The target was a MoaD/ThiS family protein from the Terrabacteria group, a family of small sulfur carriers with a ubiquitin-like fold. Its site spanned an exposed sheet face, a short helix, nearby loops and the C-terminal tail.

Target sequence: MQIEVSIPSMLRDCTKGKVKFPLEAQMLDEAISQIIIDYPLLRVHLYTESGELRKHVLIFYNDESIAWLERLDIPLQAGDRIMVFQAVSGG

Starting design, an 83-residue minibinder: SRSRARLKAILRALSAKLDEMRERAKRGGDSEELAREVDGLRRELERELREQGVDVERNRDEIDDFKDLLRMVRRQFAKRAAQ

Structure prediction before any mutation:
């Protein structure tokens, strides 16, 4: 399934200047992993060294934060969106 | 830059408030009330940017990213309130 990914404008240098881009994936968890595979510079901004999503980073699957989903092995549908946001952290 | 430092202080304070709202939502808080509180954060942002003289054009990416975050969280709360 082709979906649209968006990342914060502040991180555009990590994605070769693109804040929105298409991604091919079948499952939501695969799509999230593929974003980092395609753009490895994002990893340090989104995840801790232990592999946990940073507290100030939010990822939405359509209208729902993935932190509120019971599982991430969800089949994607054409036109689905994954949106990455970050709040300002005090450190 | 002083403008950038003022912006980051504003956003840090608003982010802390947003985090508290999201925690209340996880614990079953009133989603309609929480959506209205996010609207209040958007208004507070606009007021603080104006009052502290933040250079909006120079900082547009960071400001717009934060506004987009508020919009998505507000939408999430509003959707849950309608259910």

The binder's first helix ran from target Val88 and Gly90 in the tail to target Trp68 on the short helix. Its third helix reached from the target's Pro8–Met10 loop across Leu58, Phe60 and Phe85 on the sheet. All structures and binding outcomes here were computed rather than measured. Each trial mutated the parent, the best binder up to that point.

Trial 1 changed Asp68 to Ala in the third helix, where the aspartate lay against target Phe85. In silico, affinity improved, and the variant became the parent. Alanine kept the contact, probably sparing the cost of stripping water from a carboxylate beside an aromatic ring.

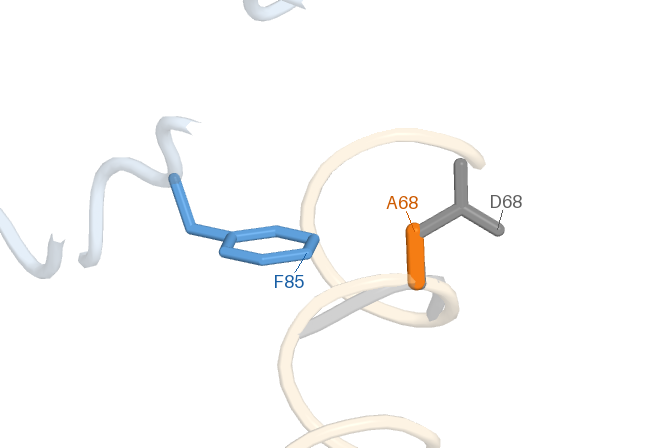
Asp68 to Ala beside target Phe85, with the old side chain gray, the new one orange and target residues blue. Here and below, any dashes link polar atoms that lie close in one sampled model; only those that persist from model to model count as bonds in the text.

Trial 2 combined Lys26 to Phe in the first helix with Met72 to Ala in the third. The lysine had touched target Trp68, and the methionine target Phe60, Met83 and Phe85. The pair was predicted to be favorable and was carried forward. Phe26 met the tryptophan, while Ala72 kept both phenylalanines but lost Met83. Aromatic packing or relief of crowding could have helped, but neither mutation was tested alone.

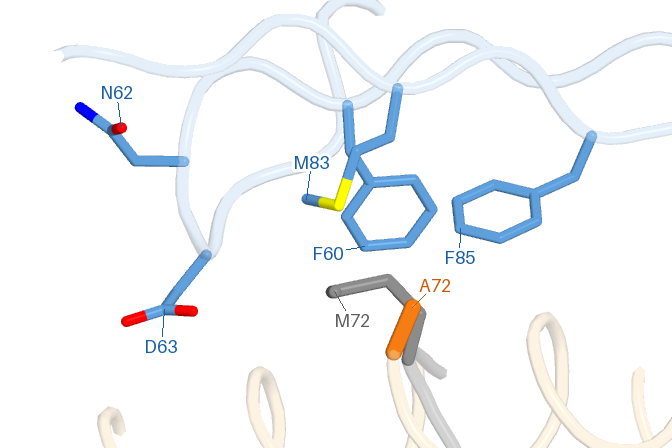
Met72 to Ala, with target Phe60, Asn62, Asp63, Met83 and Phe85.

Trial 3 changed Arg12 to Lys in the first helix, where the arginine brushed the target's tail from Val88 to Gly91. The modelled grip neither tightened nor loosened, so the parent stayed. Lysine rested against target Gly90, apparently an even exchange of long, positive side chains.

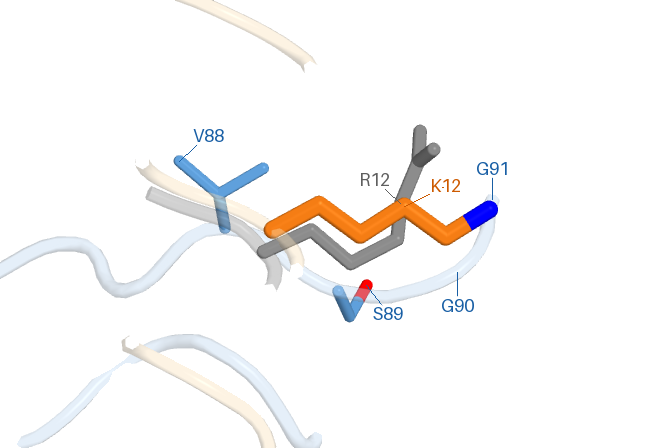
Arg12 to Lys, with target Val88 through Gly91.

Trial 4 paired Arg12 to Val with Ser15 to Thr. Both original residues skimmed the tail, the serine at target Ala87 and Val88. The variant was predicted to bind about as tightly as the parent and was not kept. Val12 touched target Ser89 and Gly90, and Thr15 packed against Val88 and hydrogen-bonded to its backbone. These added contacts did not translate into a gain.

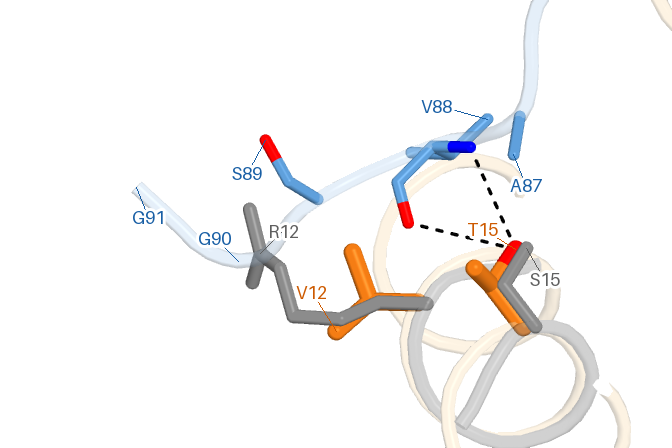
Arg12 to Val and Ser15 to Thr, with target Ala87 through Gly91.

Trial 5 changed Arg22 to Glu and Asp65 to Glu. The arginine, in the first helix, lay on target Leu58. The aspartate, in the third, sat against target Pro8 and Ser9, hydrogen-bonding to the Ser9 side chain and the backbone of Ser9 and Met10. Computed affinity declined sharply, and the pair was dropped. Glu22 left Leu58, Glu65 lost the bond to Met10, and binder Asp61 and Glu62 lost packing against that loop. The extra methylene at 65 may have pushed the loop away, though the charge reversal at 22 could also have contributed.

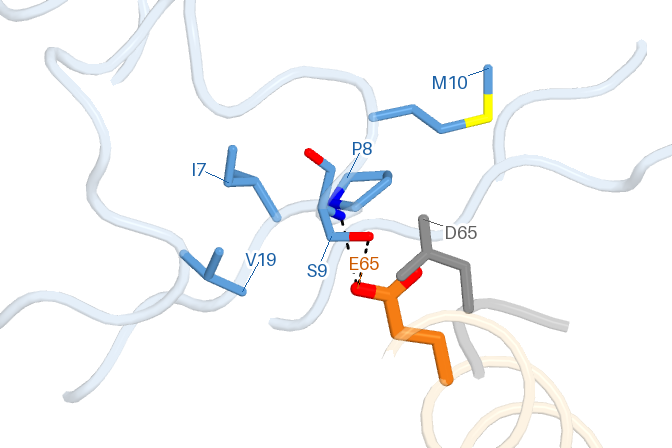
Asp65 to Glu, with target Ile7, Pro8, Ser9, Met10 and Val19.

Trial 6 changed Gln76 to Leu in the third helix. The glutamine touched target Phe60, Asp63, Glu64 and Trp68 and hydrogen-bonded to Glu64. The mutation had little predicted effect and was not adopted. Leucine kept all those neighbors but Asp63 and gave up the hydrogen bond, while binder Phe26 lost contact with Trp68. Nonpolar packing may have offset the losses.

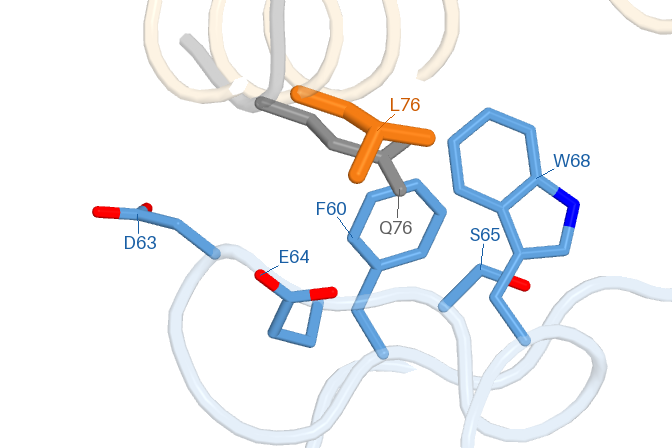
Gln76 to Leu, with target Phe60, Asp63, Glu64, Ser65 and Trp68.

Trial 7 combined Arg22 to Met with Glu62 to Arg, replacing residues that touched target Leu58 and, from the third helix, Met10. The modelled grip was about the same, and the parent stood. Met22 shifted to target Trp68, while Arg62 kept Met10 and hydrogen-bonded to target Ser89. Binder Leu11 lost target Val88 and Gln76 traded one hydrogen bond for another, so gains and losses seemed to cancel.

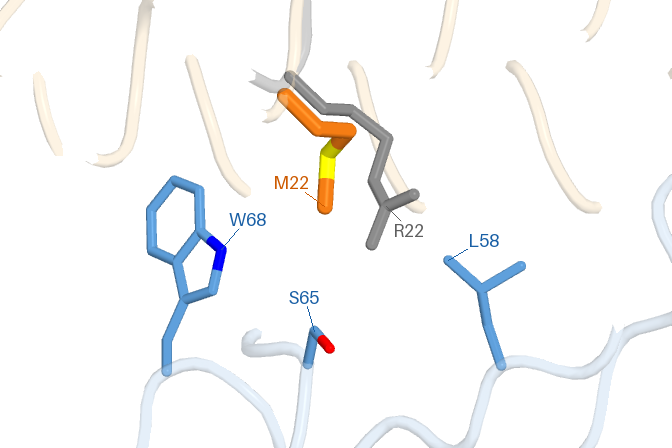
Arg22 to Met, with target Leu58, Ser65 and Trp68.

Trial 8 changed Ser15 to Asp and Asp65 to Tyr. The serine grazed the tail, and the aspartate bonded to the target's Ser9–Met10 loop. The variant was predicted to engage far less tightly and was discarded. No reliable binding pose emerged. Tyrosine was probably too bulky to reproduce the aspartate's bonds, and a charge beside target Val88 may have added a penalty.

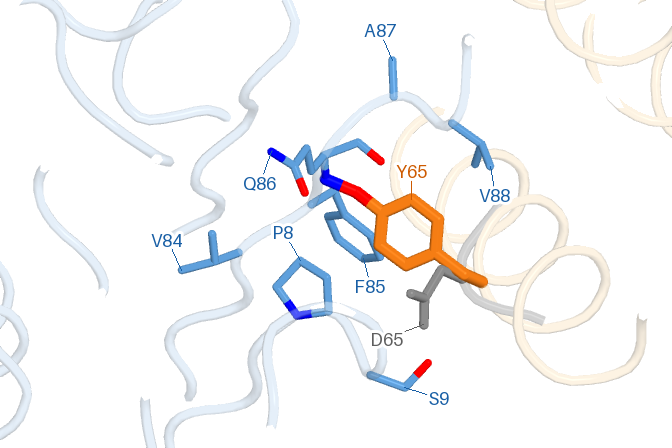
Asp65 to Tyr, with target Pro8, Ser9 and Val84 through Val88.

Trial 9 changed Phe26 to Tyr, at its contact with target Trp68. In silico, affinity was on par with the parent, which was retained. Tyrosine made the same contact, suggesting that the ring did the work and the hydroxyl added little.

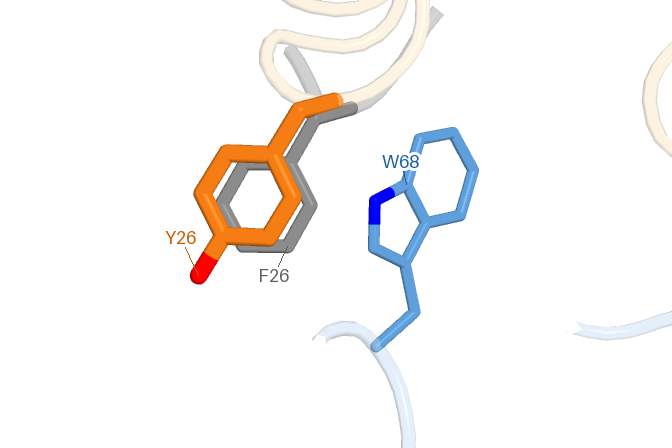
Phe26 to Tyr, with target Trp68.

Trial 10 paired Glu62 to Asp with Ala68 to Lys. The glutamate lay against target Met10, and the alanine lightly touched target Phe85. The pair was computed to be unfavorable and was dropped. Asp62 kept Met10, while Lys68 only grazed target Ser9, Val19 and Phe85. Returning a charge to 68 plausibly hurt, in keeping with trial 1, but the shorter side chain at 62 may have shared the blame.

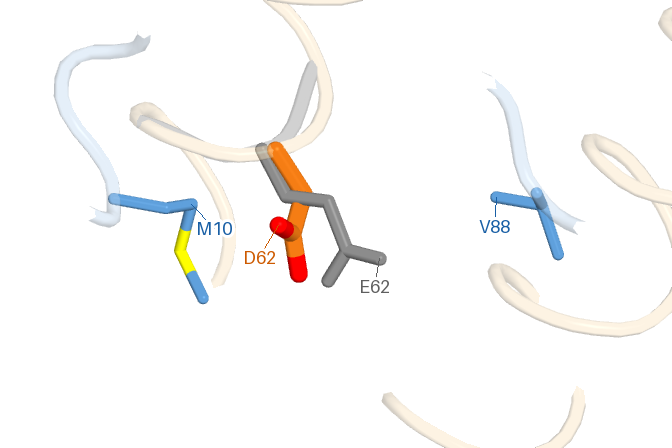
Glu62 to Asp, with target Met10 and Val88.

Trial 11 changed Asp61 to Glu and Glu62 to Arg. Both touched target Met10, and the aspartate also met target Ser9 and formed a salt bridge with target Arg12. The predicted grip held level, leaving the parent in place. Glu61 kept the bridge but lost the packing, Arg62 stayed on Met10, and the binder's own Arg12 bonded to the backbone of target Ser89. The bridge evidently tolerated either acid.

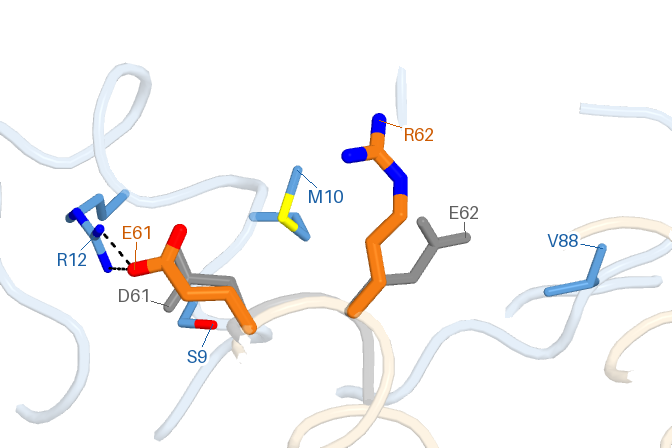
Asp61 to Glu and Glu62 to Arg, with target Ser9, Met10, Arg12 and Val88.

Trial 12 combined Leu11 to Phe in the first helix with Arg80 to Lys in the third. The leucine touched target Val88, while the arginine lay on target Trp68 and formed a salt bridge with Glu64. The modelled binder engaged less tightly than the parent and was set aside. Phe11 kept Val88, but Lys80 lost the bridge and hardly reached Trp68. Arginine's flat guanidinium may have served both partners better, although the larger residue at 11 could also have mattered.

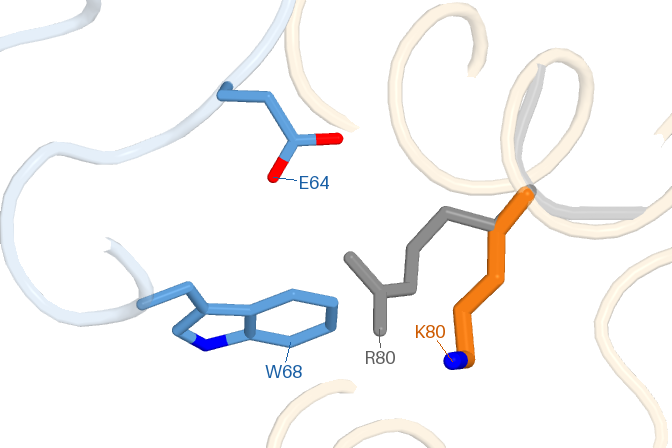
Arg80 to Lys, with target Glu64 and Trp68.

Trial 13 changed Asp65 to Leu and Gln76 to Asp, replacing hydrogen-bond partners of the target's Ser9–Met10 loop and Glu64, respectively. Predicted affinity fell steeply, and neither was kept. The model found no dependable pose. A leucine side chain could not accept the loop's hydrogen bonds, and Asp76 would have faced the acidic target Asp63 and Glu64, so either could have been responsible.

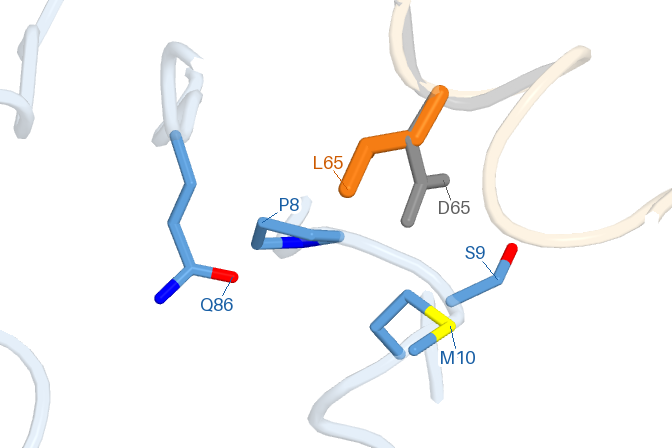
Asp65 to Leu, with the variant laid onto the earlier design's pose beside target Pro8, Ser9, Met10 and Gln86.

Trial 14 paired Gln76 to Asp with Arg80 to Phe. Both original residues touched target Trp68 and bonded to Glu64. The pair was strongly unfavorable in the prediction and was rejected. Both replacements still met Trp68, Asp76 with a hydrogen bond, but neither engaged Glu64. Binder Lys79 formed a salt bridge there instead, which apparently could not make up for adding an acid and removing a base beside an acidic loop.

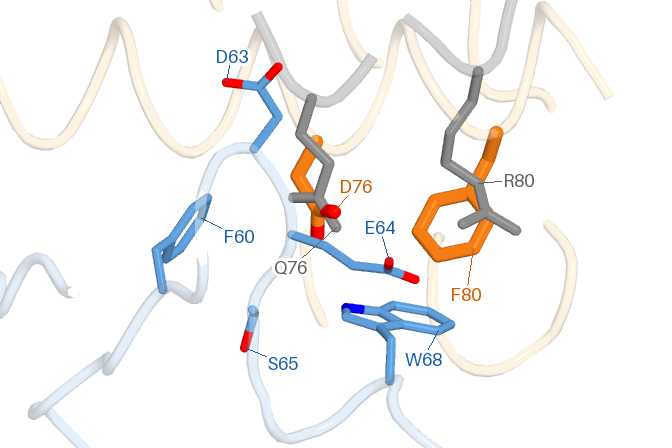
Gln76 to Asp and Arg80 to Phe, with target Phe60, Asp63, Glu64, Ser65 and Trp68.

Trial 15 changed Ser15 to Ile and Leu69 to Asp. The serine skimmed the tail, and the leucine, midway along the third helix, packed against target Phe85 and Ala87. The computed grip loosened greatly, and the parent stayed. With no credible pose, the cause was uncertain, but burying a carboxylate on that nonpolar patch seemed the likelier one.

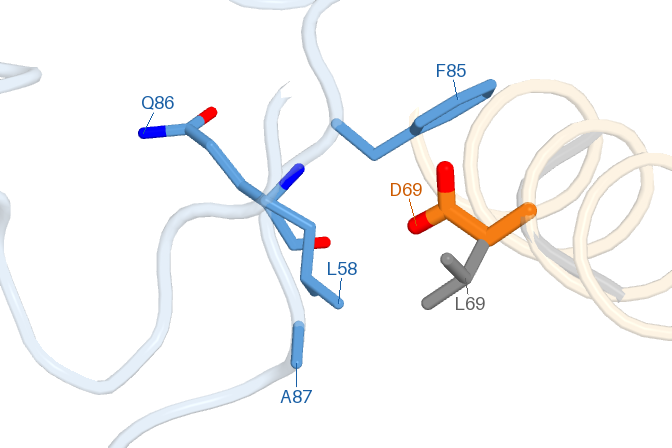
Leu69 to Asp, with the variant laid onto the earlier design's pose beside target Leu58, Phe85, Gln86 and Ala87.

Trial 16 combined Lys8 to Met in the first helix with Glu62 to Gln. The lysine just reached target Val88, and the glutamate lay on target Met10. The variant was predicted to engage more tightly and became the parent. Met8 packed against Val88, Gln62 kept Met10, and binder Arg12 and Ser15 made fuller contact with the tail. Removing charges beside nonpolar side chains probably helped, though the credit could not be divided.

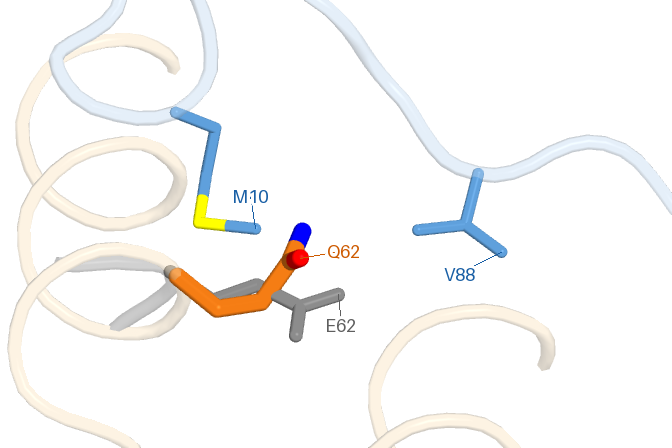
Glu62 to Gln, with target Met10 and Val88.

That variant was the best overall, with a confidently modelled interface and far better predicted binding than the start. It carried Lys8 to Met, Lys26 to Phe, Glu62 to Gln, Asp68 to Ala and Met72 to Ala.

Final design: SRSRARLMAILRALSAKLDEMRERAFRGGDSEELAREVDGLRRELERELREQGVDVERNRDQIDDFKALLRAVRRQFAKRAAQ

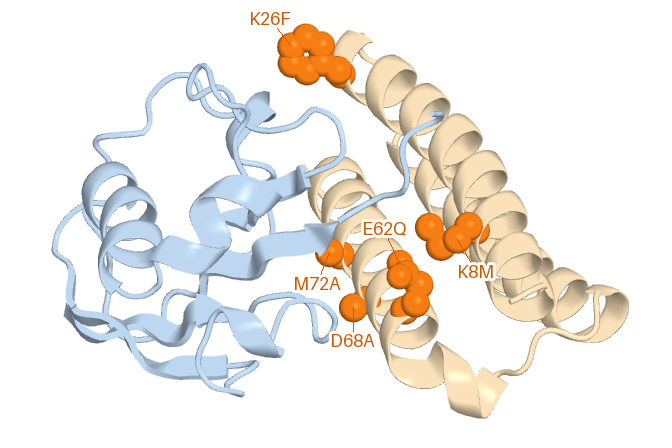
The final complex, with the target pale blue, the binder pale orange and side chains that differ from the start as orange spheres.

The predictions favored a nonpolar center held between polar anchors. The center used binder Ala68, Leu69 and Ala72 over target Leu58, Phe60 and Phe85, flanked by an aromatic ring at binder 26 on target Trp68 and by binder Met8 and Leu11 on target Val88. One anchor was binder Asp65 on the target's Ser9–Met10 loop, supported by an acid at binder 61 for target Arg12. The other was binder Arg80 on target Glu64 and Trp68, beside a neutral glutamine or leucine at binder 76. Binder positions 12 and 62 tolerated varied side chains. The predictions argued against replacing binder Asp65 or Arg80, placing charge at 68 or 69, and putting an acid at 76, although most of those warnings rested on paired mutations.